# Single-residue replacements in a nanobody against a family 3 extracellular solute-binding protein

A tyrosine on a helix near the C-terminus marks this site on the target, a family 3 extracellular solute-binding protein. It lies beside a hydrophobic patch, with charged loops and strands nearby. The binder is a 116-residue nanobody (VHH).

Target sequence: MKKTLFLLSLMLLFVLSCGSKNETAAADGGEKPAEGQEKVLRVGTNPEFKPFEYVGEGGKTEGFDIDLMNMIGEELGYKIEWKTMAFDGLIPALKNNEIDAIIAGMSVTEERKAAVDFSDEYYISKFAYVRLKGDTSLNSIDDMKDKRLGAQLGTIQEQEAKKISEKTVVNEAITSLILELKNKNLDALVLEDVVASAYVSENPELEIFATKDMTDNGGTAIAFDKGKNPELIKQVNETIIKLKENGKYDELLKKYNLK

Starting binder: QVQLVESGGGLVRTGGSLRLSCAASGSTSGIRFMKWYRQAPGLQREWIATIPFFGPTSYASSVEGRFTGSRENEETVYLYLNNLEPEDTAVYYCEVGFFRSPRTYWGQGTQVTVSS

Modelled complex:
Amino acid sequence: MKKTLFLLSLMLLFVLSCGSKNETAAADGGEKPAEGQEKVLRVGTNPEFKPFEYVGEGGKTEGFDIDLMNMIGEELGYKIEWKTMAFDGLIPALKNNEIDAIIAGMSVTEERKAAVDFSDEYYISKFAYVRLKGDTSLNSIDDMKDKRLGAQLGTIQEQEAKKISEKTVVNEAITSLILELKNKNLDALVLEDVVASAYVSENPELEIFATKDMTDNGGTAIAFDKGKNPELIKQVNETIIKLKENGKYDELLKKYNLK
Amino acid sequence: QVQLVESGGGLVRTGGSLRLSCAASGSTSGIRFMKWYRQAPGLQREWIATIPFFGPTSYASSVEGRFTGSRENEETVYLYLNNLEPEDTAVYYCEVGFFRSPRTYWGQGTQVTVSS
């Protein structure tokens, strides 16, 4: 019912926005082709990664990744239609044509490259390891070897945690992992550094006790269904570079207090 | 072909400061990151900082708050070493990586010696 009504509304809006102003790729932004009419990009994300993507006031998805993708869409003449889901559901949704792209703090890995094509990376970060404050048994990564670690299902943090400890527990939701740590059902969590900082700031009994460089992994990038979007990916890559060169990328870092 | 040259090392007293420089030359298009490492005698090489093209500089917890990395341009980065202690004595190395190649390149290193 609501999906059907929503699709009909989008179709009507798409038809109304279809102009006879058909322009080539050389035209400035804002012009749309006459044939095919709607230039909509359905973009999947998982809003548990503040400040990259999170649920803001009014229930809207907000964050660095959201603003970046919206700026890319504006430059390329796409309306971005946001779709939220569990992180481990993003690639299946892409493969099933439920979404056209993913931006979700998703790191490039060789395993993921088998299923998707990536843009150039737009962010590099580090691992952070979170404990309860006062746990003097956990001072380094080496201390975690036999510990109950938590990580989000389907992430490179899961792969990192499993390399460290066979006692790794996974969950779709980081908020569930935070609760398990607070309840002492886990000893530590493996998270992305900035995401960890955001959760720790809201949970004062927790702290980051170690970090590790992530450059052995690919950085975060925008994913597309494999083999289907080579020209769009090229345009996305050129747009990301343009945003870096004109200072807008760095302004976006400042907006979200990323150092 | 890429060449990396570190400079700025030297002898400094405890509590002192240094600025290290790393400059890449040759085929430097598409630099993804420049990283700093150090290696004290008899120890494994230790990651210190990553200065990426996209994103903020990140640091190992052992140096956070004392060391600051910055980018001068696409080919040159600095590492500011403040409040140095004898334990910071090491050879400091730079590594460069690229967006479209898995290969990285290393400099020859610059010696930092902190006297008590």

All structures and binding outcomes here are computed predictions, not measurements. Numbering is sequential along each chain and follows no antibody scheme. Each round makes one replacement in the parent, the best design so far, and is compared with it.

## Round 1. G55L

If G55L is applied to the binder, predicted binding goes down sharply. In the parent, the backbone of CDR2 residue G55 hydrogen-bonds to target Y249, whereas the variant has no reliable placement on the target. Leucine may be too bulky this close to the helix, or unable to adopt glycine's backbone shape.

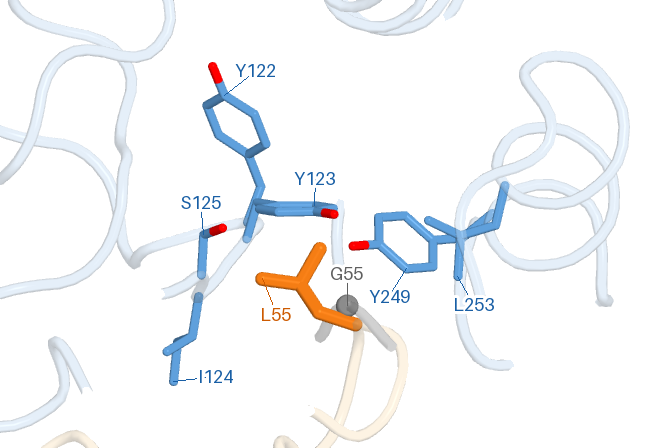
G55L overlaid on the parent's pose near target Y123, I124 and Y249, with the old side chain gray, the new one orange and target residues blue. The close-ups each come from a single predicted structure, whose polar contacts are dashed; the text counts only contacts that most of the models share.

## Round 2. P56E

With P56E, the computed affinity for the target falls steeply. P56, also in CDR2, rests against target Y123, L258 and K259, and the glutamate variant finds no dependable binding mode. The replacement removes a rigid ring and brings a charge to a partly nonpolar surface, and either could be costly.

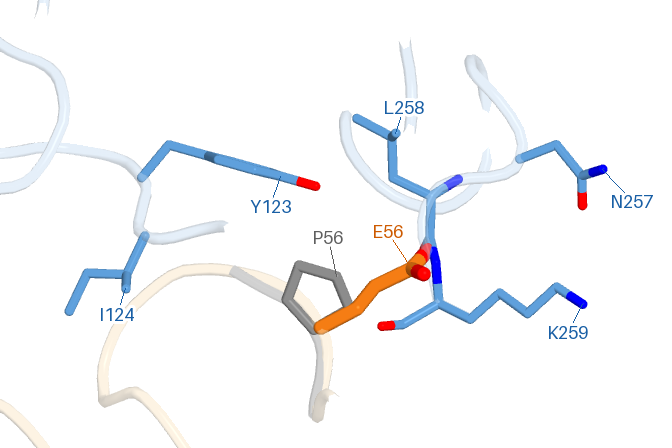
P56E overlaid on the parent's pose beside target Y123, L258 and K259.

## Round 3. F99D

With F99D applied, binding is predicted to stay about the same. F99 in CDR3 lies against target E121, while the aspartate makes no lasting contact and the binder adopts a different pose. The tie therefore does not show that aspartate suits the original interface, and the parent is kept.

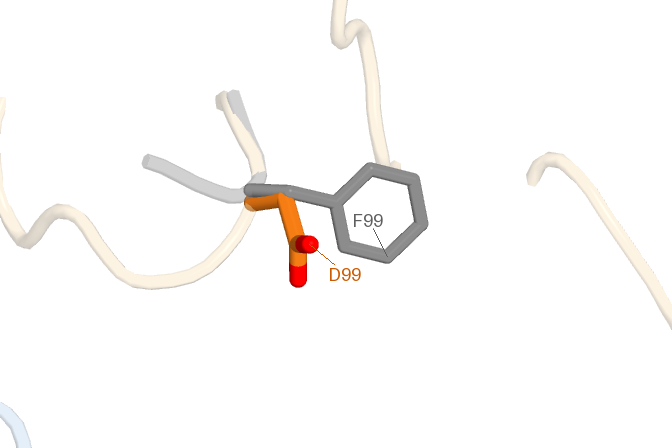
F99D with the parent overlaid on the new pose, where no target residue is near enough to draw.

## Round 4. G55T

Once G55T is introduced, the modelled interaction weakens greatly. The parent's backbone hydrogen bond to target Y249 gives way to an uncertain pose. Threonine is smaller and more polar than leucine, so the problem seems to extend beyond large hydrophobic side chains.

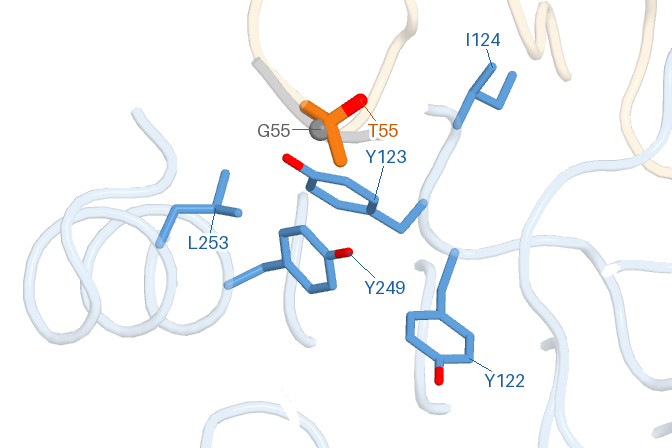
G55T among target Y122, Y123, I124, Y249 and L253.

## Round 5. R32I

If the binder carries R32I, expected binding drops a long way. R32 in CDR1 forms a salt bridge with target E121, touches I124 and hydrogen-bonds to the backbone of T215 and N217. Isoleucine offers neither the charge nor the side-chain donors, which probably explains why no convincing complex emerges.

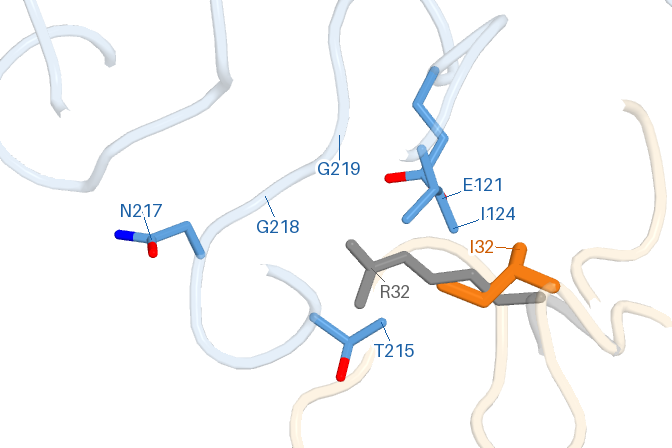
R32I overlaid on the parent's pose near target E121, I124, T215 and N217.

## Round 6. F99W

With F99W, predicted affinity falls markedly. Tryptophan preserves the aromatic character of the residue that meets target E121, yet the variant cannot be placed with confidence. Its larger ring may fit poorly, although the parent's contact alone does not account for such a loss.

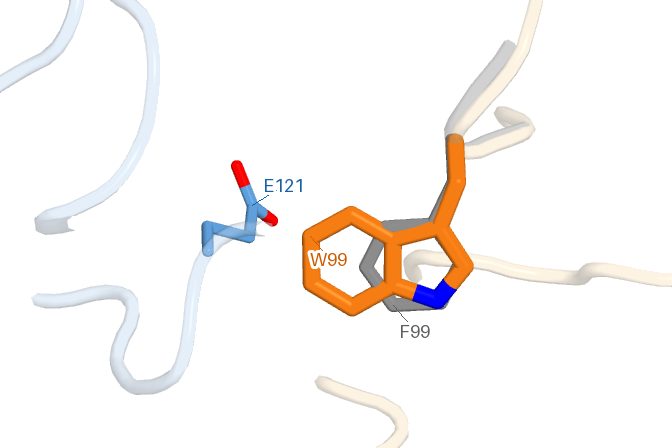
F99W overlaid on the parent's pose next to target E121.

## Round 7. P56S

With P56S applied, computed binding is greatly reduced. The proline's fit against target Y123, L258 and K259 is not succeeded by any well-defined arrangement. Serine is small and neutral, which suggests that losing the ring matters even when no charge is added.

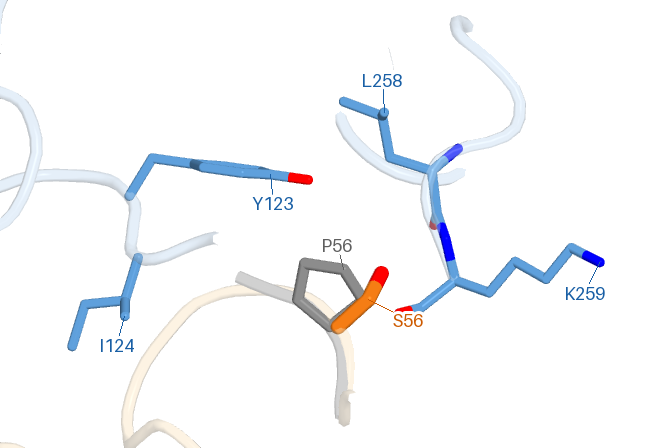
P56S overlaid on the parent's pose by target Y123, I124, L258 and K259.

## Round 8. G55V

Once G55V is introduced, the predicted interaction weakens severely. No trustworthy pose remains in which to look for the backbone bond to target Y249. Leucine, threonine and valine all fare alike, consistent with a loop that needs glycine's minimal size or backbone freedom.

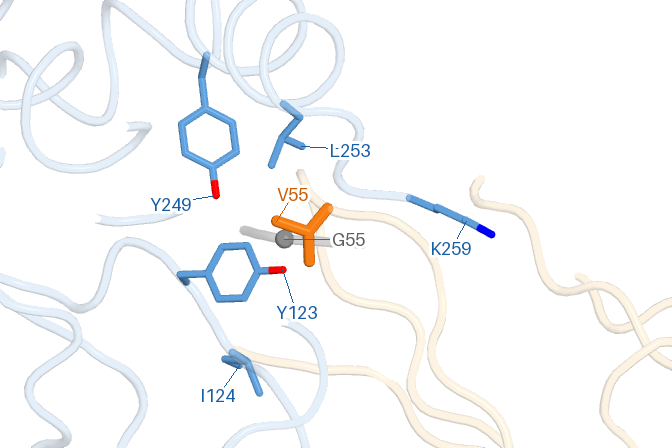
G55V overlaid on the parent's pose near target Y123, Y249 and L253.

## Round 9. F99V

If F99V is applied, modelled binding goes down substantially. The ring that meets target E121 becomes a short branched group, and the binder's position becomes uncertain. Both larger and smaller hydrophobic residues thus lose, while aspartate ties in another pose, a pattern the contacts do not explain.

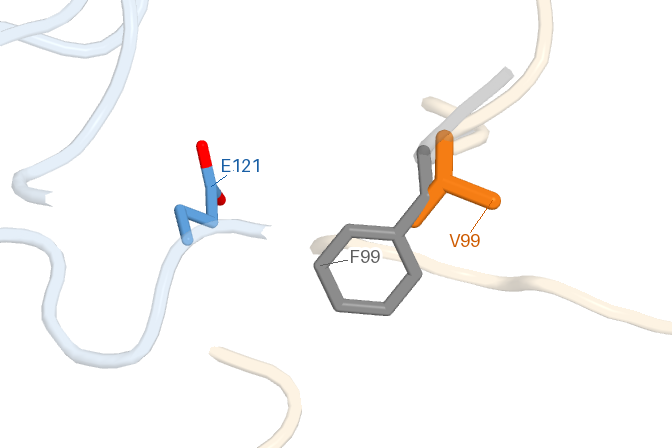
F99V overlaid on the parent's pose next to target E121.

## Round 10. P56L

With P56L, the expected affinity falls sharply. Leucine could in principle cover target Y123 and L258 as proline does, but the variant settles into no credible pose. Charged, polar and hydrophobic replacements all lose here, pointing to proline's shape or its restraint of the CDR2 backbone.

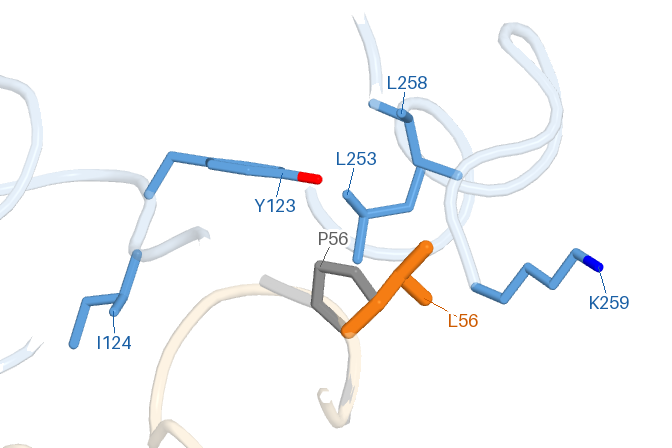
P56L overlaid on the parent's pose among target Y123, L253, L258 and K259.

## Round 11. K35N

With K35N applied, binding is predicted to be much reduced. Binder K35, in CDR1, makes a salt bridge with target D213 and both touches and hydrogen-bonds to T215. The variant has no reliable pose, presumably because the shorter, neutral asparagine cannot pair with the aspartate as lysine does.

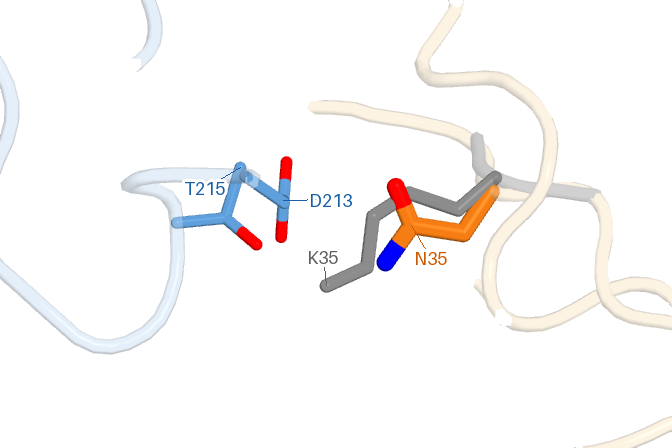
K35N overlaid on the parent's pose facing target D213 and T215.

## Round 12. F54Y

Once F54Y is introduced, the computed interaction weakens drastically. F54 in CDR2 nestles among target E121, Y122, I240, I241, K244 and Y249, and shares a backbone hydrogen bond with I124. Adding a hydroxyl leaves the complex unresolved, suggesting a snug, largely nonpolar pocket with no room or partner for that group.

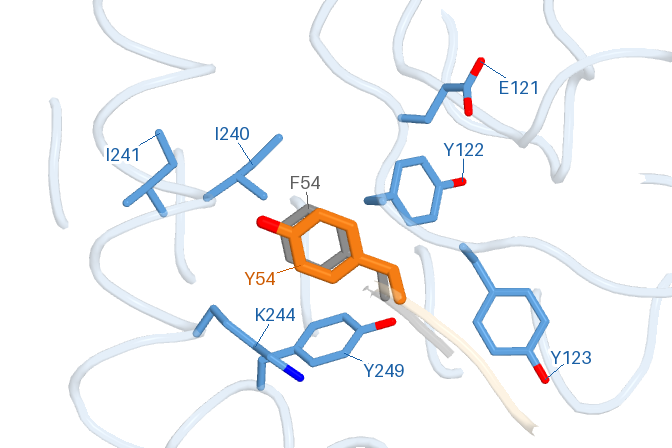
F54Y surrounded by target Y122, I240, I241, K244 and Y249.

## Round 13. S58T

If S58T is applied to the binder, predicted binding goes up. S58 in CDR2 touches target K126, and threonine reaches S125 as well, so its extra methyl group plausibly improves the fit along this stretch. The gain comes although binder R32, K35 and P56 lose close packing with target I124, T215 and K259, respectively. This variant becomes the parent.

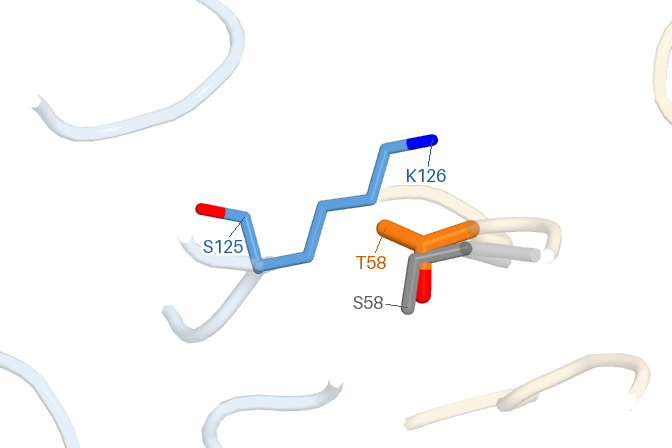
S58T alongside target S125 and K126.

## Round 14. T50S

With T50S added to the S58T parent, the modelled affinity rises. Serine at this CDR2 position keeps threonine's hydrogen bond to target D213, and binder K35 gains a salt bridge with target D216. Removing the methyl group may let these polar residues settle more favorably. The replacement is retained.

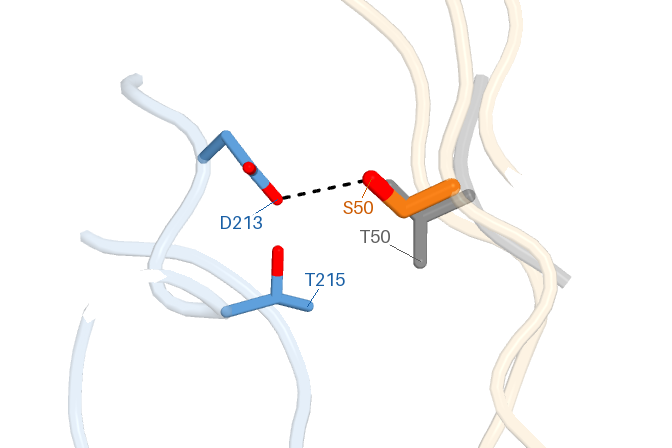
T50S near target D213 and T215.

## The resulting design

The best design is T50S+S58T. It is predicted to bind far better than the starting nanobody, and its modelled interface is of moderate confidence.

Final binder: QVQLVESGGGLVRTGGSLRLSCAASGSTSGIRFMKWYRQAPGLQREWIASIPFFGPTTYASSVEGRFTGSRENEETVYLYLNNLEPEDTAVYYCEVGFFRSPRTYWGQGTQVTVSS

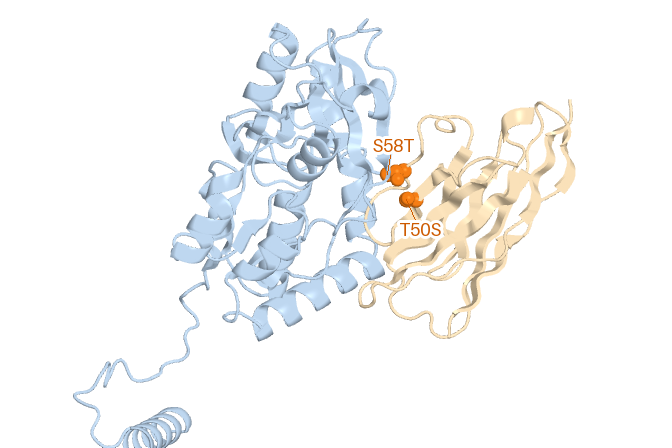
The whole final complex, with the target pale blue, the binder pale orange and the side chains changed by T50S+S58T as orange spheres.

## What the target asks of a binder

The predictions favor an intact F54, G55 and P56 segment in the binder's CDR2. Phenylalanine fills the pocket lined by target Y122, I240, I241 and Y249, glycine presents its backbone to Y249, and proline lies against Y123 and L258. A hydroxyl on the phenyl ring is best avoided, as is any of the tested substitutes for the glycine or proline.

The target's acidic residues favor long, positively charged partners: binder R32 for target E121, and binder K35 for target D213 and D216. The shorter, neutral replacements tried at these positions bring large predicted losses. Binder R100 and E64 also form salt bridges, with target D120 and K126 respectively, but remain untested. At binder position 99, phenylalanine is preferred to tryptophan or valine, while aspartate matches it only in a different pose.

The predicted gains come from adjusting small hydroxyl-bearing side chains by a single methyl group. Threonine is favored at binder position 58, against target S125 and K126, and serine at position 50, where it hydrogen-bonds to target D213.